Side-chain changes in a nanobody designed against a Terrabacteria group methyltransferase

The starting design was a nanobody (VHH) modelled against the strands and adjoining loops of a methyltransferase from the Terrabacteria group, possibly a single domain of that protein. All structures and effects on binding described here were computed, and none was measured.

Target sequence: MNNKVCVDLIVPSVEERYNVFIPVNKKTIEIIFLLNKAINDMTDGNFLISEHLSLINADTGAIYNVDNTFLENKILNGTKLILL

Starting nanobody: QVQLVETGGGLVQAGGSLRLSCAASGNVFTPVLMGWFRQAPGKQRELVAAITKNGGEIYADSVKGRFTISRDNTKGSVYLQMNSLKPEDTAVYYCAAFNFTSDYSYFQYWGRGTQVTVSS

Structure prediction before any mutation:
């Protein structure tokens, strides 16, 4: 069983799109925190850090439960995600 | 071909209310997400509120309880009701729509913005 998924992450506030590998057994809120840090670093500290970002399925519009793991949210390889 | 046009901005006193409207022109489409972003001078653009095609609502913490987003599918419009306005809400407000095509191309559509100014 793969313990990571590769997802297509869209970040509208910086108008960027990334391919990222995410461990399926971490809670979504932990993943969002790590992504927020990574994006802030990549934008040289000028990215507005928000305390409560949301993760949304770009195909269905579903807002993921942040207390679930990626596995529990059924996020698979190739899933398109929007981080706001 | 899709153009987003914002209306409803203006000058209002603190404690007042405004309602922003955003309409898509051109071909009809159903974006997965529509919303409002704002940018004050010298600040980064920030999310205000968003609504998914399934009706899910997302709010920035700074506006939760004061602003309400809604969507009119019959008109292809999105609205932002802004109550209890504060001077820190002063910004240019942008309507945005986000979608994917069947070939996995991603599109962001942005309006030209409407100014909201809240005087103390």
């Amino acid at each position: 069983m793969n313990n990571k998924v590769c997802v297509d992450l869209i970040v509208p506030s910086v108008e960027e799109r990334y391919n990222v590998f995410i461990p399926v057994n971490k809670k979504t809120i932990e993943i969002i925190f790590l992504l927020n840090k990574a994006i802030n670093d990549m934008t040289d500290g000028n990215f507005l850090i928000s305390e409560h970002l949301s993760l949304i399925n770009a195909d269905t519009g579903a807002i993921y439960n942040v207390d679930n793991t990626f596995l529990e949210n059924k996020i698979l390889n190739g899933t398109k995600l929007i981080l706001l | 071909q899709v153009q987003l046009v914002e209306t409803g901005g203006g000058l209002v006193q603190a404690g007042g209310s405004l309602r922003l409207s955003c309409a898509a022109s051109g071909n009809v489409f159903t974006p997965v997400l529509m919303g409002w972003f704002r940018q004050a001078p010298g600040k980064q653009r920030e999310l205000v509120a968003a609504i998914t095609k399934n009706g899910g609502e997302i709010y920035a913490d700074s506006v939760k309880g004061r602003f309400t987003i809604s969507r009119d599918n019959t008109k292809g419009s999105v609205y932002l009701q802004m109550n209890s306005l504060k001077p820190e809400d002063t910004a240019v407000y942008y309507c945005a729509a986000f979608n994917f095509t069947s070939d996995y191309s991603y599109f962001q559509y942005w309006g030209r913005g409407t100014q909201v100014t809240v005087s103390s």

Residues are numbered sequentially along each chain, not by an antibody scheme. The binder's L33, L47 and I58 covered a hydrophobic patch formed by target I56, I63, I82 and L84. CDR2 hydrogen-bonded to the target backbone from D59 to G61, while CDR3 lay across target I10, P12 and R17. In the framework, R45 formed a salt bridge with target E15, and D61 a hydrogen bond with target H52.

1. G56T, in CDR2, ranked lower than the starting design. The glycine had only grazed target I63, and the variant could not be placed reliably, so the contacts offered no explanation.

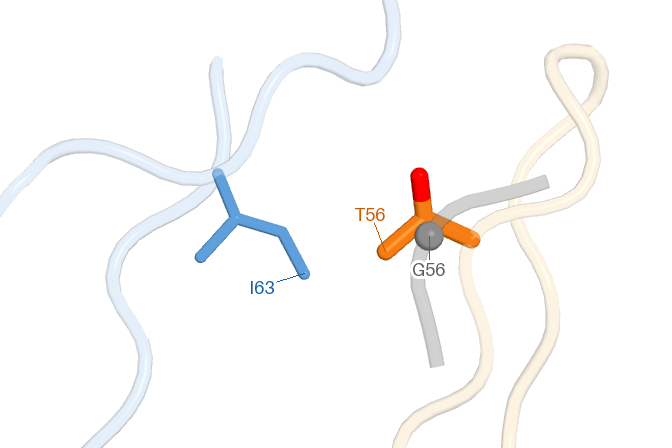
The binder's G56T change beside target I63, with the old side chain gray, the new one orange and target residues blue. The close-ups each come from a single predicted structure, whose polar contacts are dashed; the text counts only contacts that most of the models share.

2. T52Q in CDR2, with F98V and Y104E in CDR3, came out far behind in the prediction. T52 had touched target I63 and hydrogen-bonded to the G61 backbone, F98 had rested on target P12, and Y104's backbone had bonded to target R17. No dependable pose emerged, and no single change could be blamed.

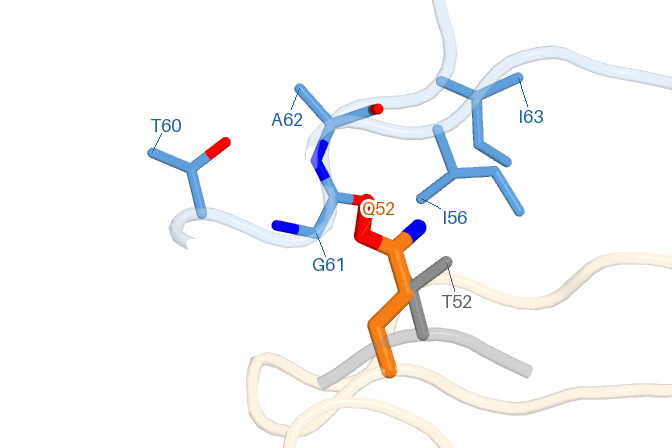
T52Q among target I56, T60, G61, A62 and I63.

3. Y106N, in CDR3, was predicted to bind better and became the current lead. The tyrosine had leaned on target I10, whereas the asparagine made no lasting contact. Binder F100 exchanged target K80 for I82, and framework W110 reached target P12 and E15. Removing the tyrosine may have let these other hydrophobic groups settle.

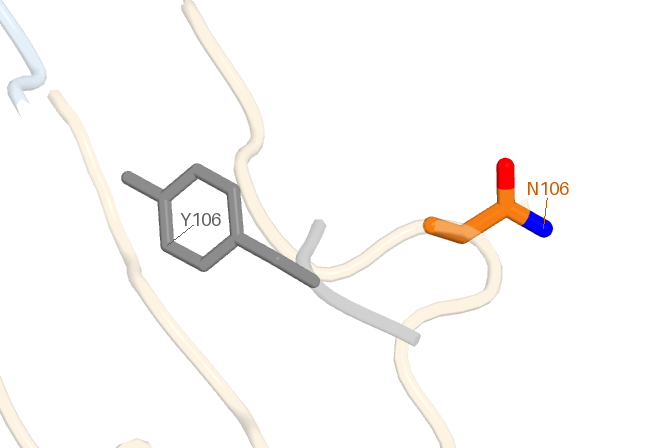
Y106N, with the earlier binder laid onto the new pose and no target residue near enough to draw.

4. K53N, in CDR2, ranked level with the current lead and was not kept. The lysine had touched target T60 and hydrogen-bonded to the D59 backbone, while the asparagine only brushed T60 and G61. Binder Q44 gained a bond to the target L48 backbone, possibly offsetting the loss.

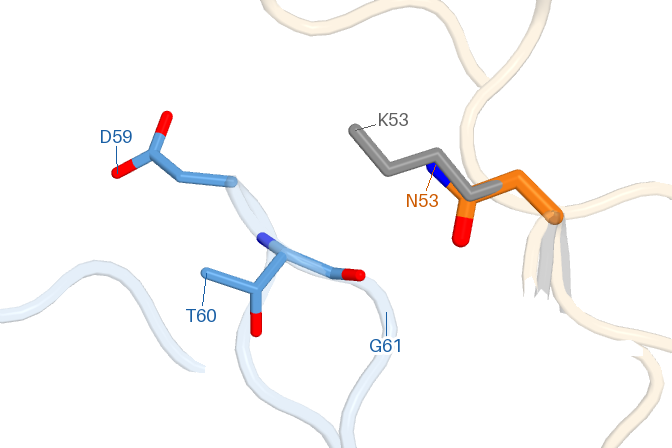
K53N beside target D59, T60 and G61.

5. Q108D, in CDR3, was expected to hurt binding greatly. The glutamine had lain against target E15, so an aspartate might have been repelled by that acidic neighbor. Without a trustworthy pose, this remained an inference.

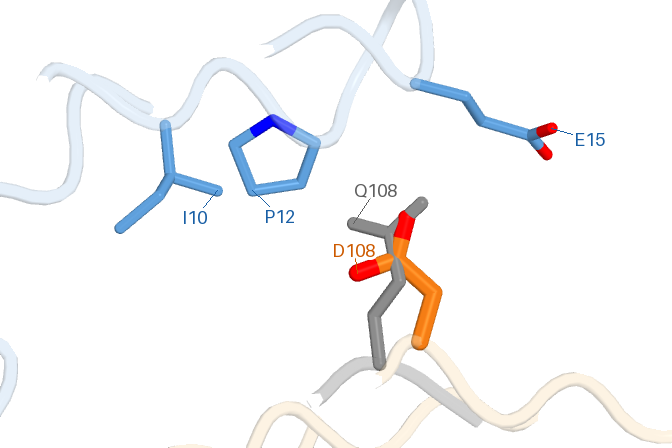
Q108D near target I10, P12 and E15.

6. I58A, in CDR2, came out behind in the prediction. The isoleucine had spanned target S54, I56 and I63, but alanine scarcely reached S54, and binder W110 also lost target E15. A methyl group was probably too small to cover this hydrophobic surface.

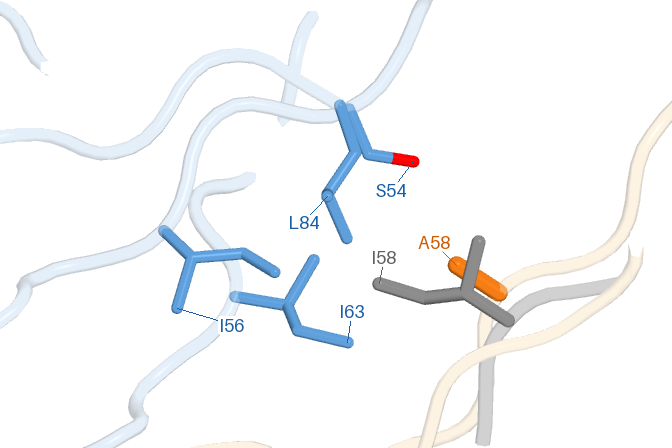
I58A facing target S54, I56, I63 and L84.

7. N54Y, in CDR2, was predicted to bind worse. The asparagine's hydrogen bond to the target T60 backbone gave way to simple contact, and neighboring binder K53 lost its hold on target D59 and T60. Although binder Q44 gained a bond to target L48, the exposed backbone here seemed better served by a small polar partner than by a ring.

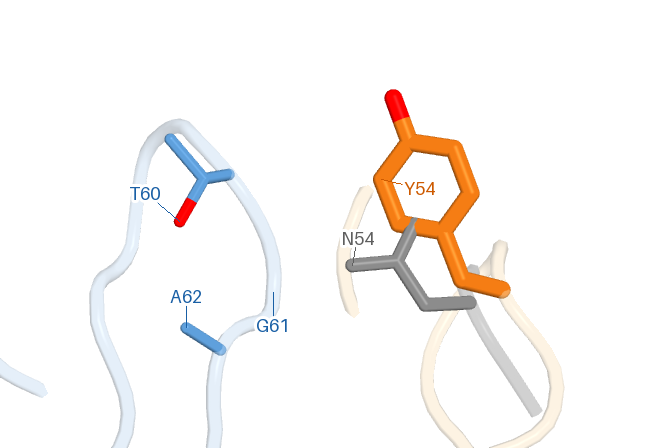
N54Y beside target T60, G61 and A62.

8. Y104S, in CDR3, ranked higher and became the current lead, with N106 retained. The tyrosine had lain against target R17 and K80, while the serine had no persistent contact. Binder F100 regained target K80, suggesting that the two rings had competed for space.

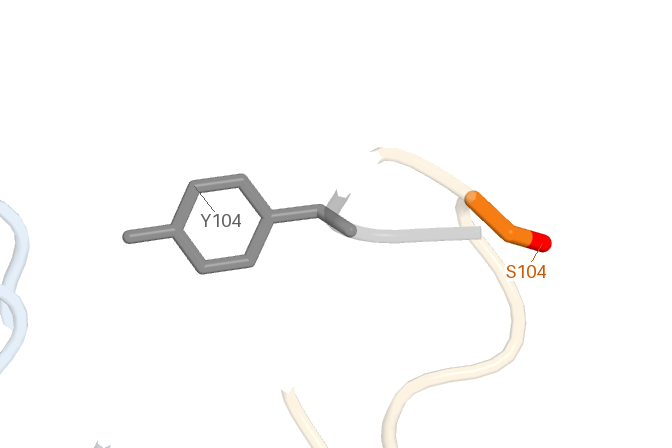
Y104S, with the earlier binder laid onto the new pose and no target residue within drawing range.

9. G56T, now added to the design carrying S104 and N106, ranked far lower. The threonine pressed against target I63, which glycine had hardly reached. However, binder T52 lost I63, binder I58 lost target S54, and binder F100 lost target K80. In this background, the branched side chain may have displaced more useful contacts.

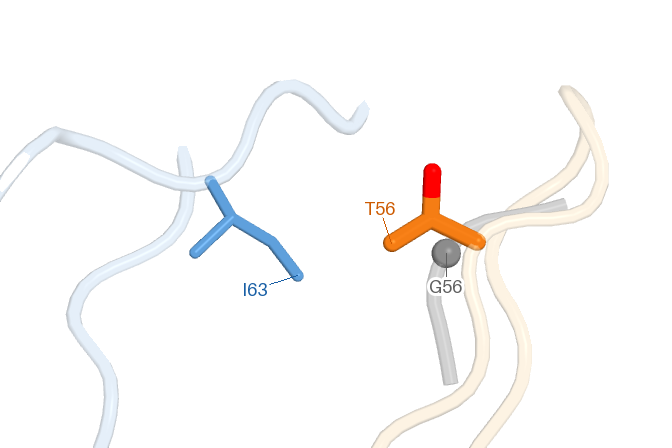
G56T next to target I63.

10. F98Y, in CDR3, was predicted to bind much worse. The ring moved from target P12 to I82 and the pose shifted. Binder T52 and D103 gained hydrogen bonds, but binder V32 lost target A58, and binder L33 lost target I82 and L84. The added hydroxyl probably fitted poorly in this nonpolar region.

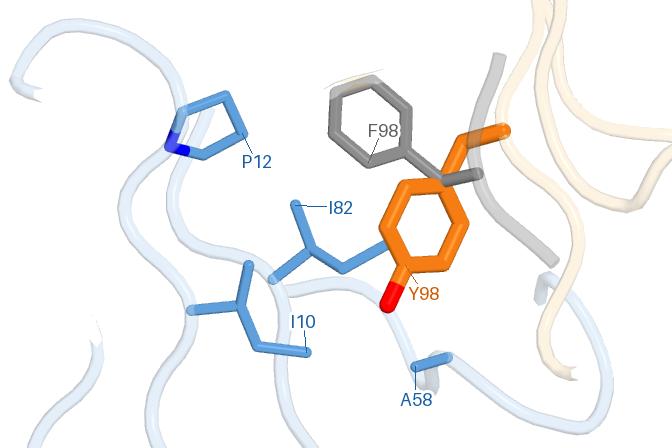
F98Y among target I10, P12, A58 and I82.

11. F100M, in CDR3, left the prediction essentially unchanged and was not carried forward. Methionine preserved the phenylalanine's contacts with target I10, A58 and I82, giving up only K80. A flexible hydrophobic chain apparently covered this patch about as well as a ring.

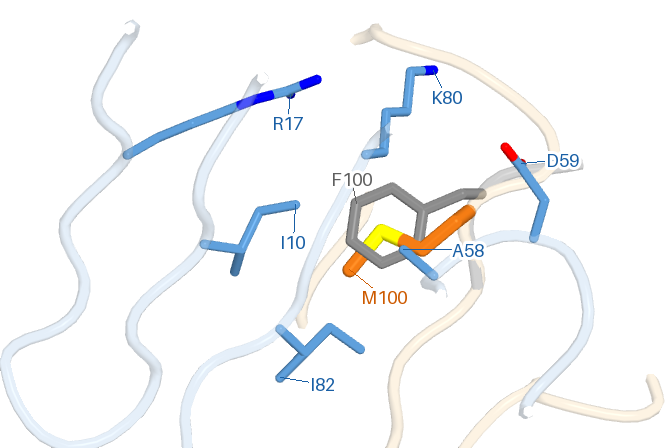
F100M with target I10, R17, A58, K80 and I82.

12. F107W, in CDR3, fell far behind in the prediction. The phenylalanine had sat against target I10 and R17. The larger indole may not have fitted there, although the variant's placement was too uncertain to show this.

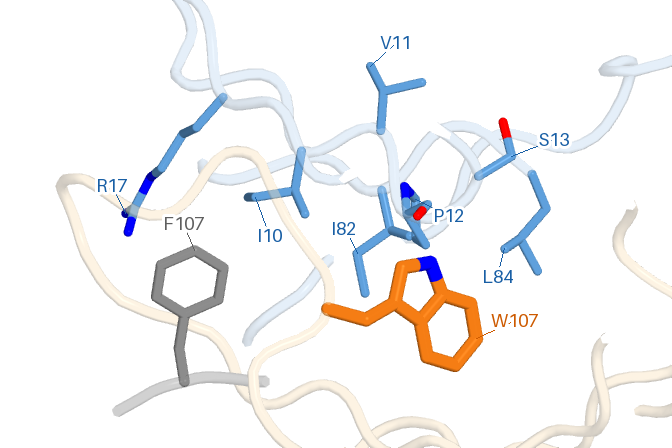
F107W laid onto the earlier design's pose, near target I10, P12, R17 and I82.

13. T52A and G56D in CDR2, together with Q108N in CDR3, ranked much lower. A52 kept target G61 but lost I63, where D56 now set a charge against a hydrophobic side chain. N108 skimmed target E15, whereas the glutamine had also skimmed P12. Despite new contacts elsewhere, binder L33 lost target I82, binder F37 lost target P12, and binder K53 lost its bond to target D59. The changes' individual effects could not be separated.

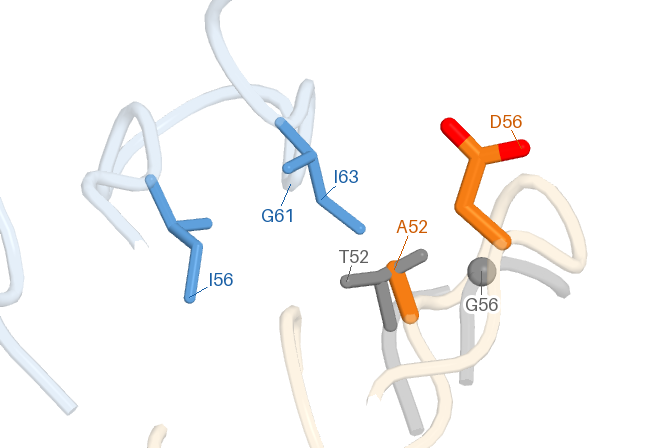
T52A and G56D near target I56, G61 and I63.

14. F100H was expected to hurt binding severely. Histidine stayed on target A58 and hydrogen-bonded to the D59 backbone, but abandoned I10, K80 and I82. The new bond, and another between binder D61 and target H52, apparently did not make up for the lost hydrophobic cover.

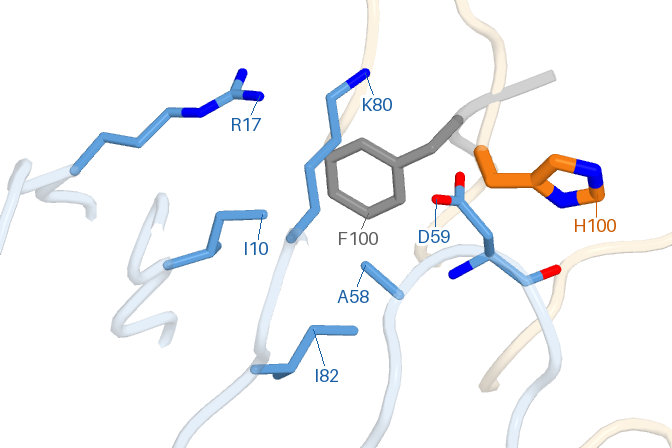
F100H with target I10, A58, D59, K80 and I82.

15. K53N, F100T and N106F together came out ahead in the prediction and became the current lead. F106 took over target I10, A58 and I82, previously covered by binder F100, while T100 hydrogen-bonded to the target A58 backbone. N53 again gave up the bond to target D59. Binder F107 left target I10 and R17, and binder Q44 lost its bond to target N46. K53N alone had been neutral earlier, which pointed tentatively to the CDR3 pair. A ring at 106 may have become useful once position 100 was small.

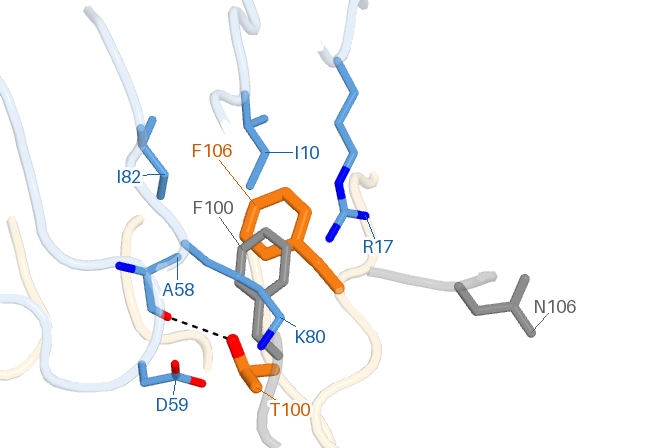
F100T and N106F with target I10, R17, A58, D59 and I82.

16. G56T on this background ranked about the same and was not retained. Threonine again made fuller contact with target I63 than glycine had. Binder L33, T100 and F106 gained target I56, D59 and R17, respectively, while binder T52 lost target G61 and binder N54 lost its bond to target T60. These gains and losses seemed to cancel, so the cost of threonine appeared to depend on the surrounding design.

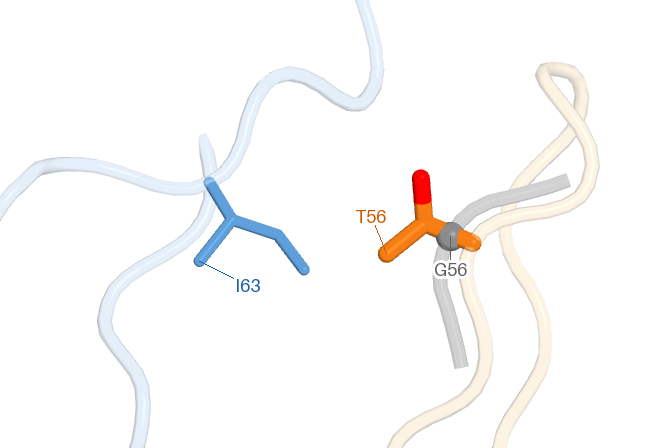
G56T alongside target I63.

The best design was variant 15, which differed from the start by K53N, F100T, Y104S and Y106F. It ranked far higher than the starting design, and its interface was predicted with confidence.

Final nanobody: QVQLVETGGGLVQAGGSLRLSCAASGNVFTPVLMGWFRQAPGKQRELVAAITNNGGEIYADSVKGRFTISRDNTKGSVYLQMNSLKPEDTAVYYCAAFNTTSDSSFFQYWGRGTQVTVSS

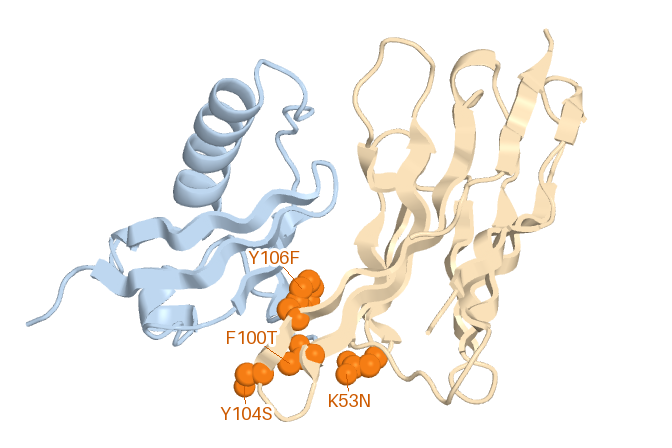
The final complex, with the target pale blue, the binder pale orange and side chains that differ from the start as orange spheres.

Overall, the predictions favored hydrophobic cover of target I10, A58 and I82, supplied by phenylalanine or methionine at binder position 100, or by F106 alongside a small T100. They also favored a large aliphatic residue at binder 58 over target I56 and I63, phenylalanine at 98 against target P12, and a small polar residue at 54 bonding to the target T60 backbone. Binder L33, F37, L47 and W110 added nonpolar contacts, and R45 and D61 polar ones, although none of these was varied.

Serine was preferred to tyrosine at binder 104, position 53 tolerated lysine or asparagine, and nothing tried at 56 improved on glycine. The predictions argued against an acidic residue at 108 near target E15, larger rings at 98 or 107, and trading hydrophobic cover for a hydrogen bond unless another side chain took over that cover.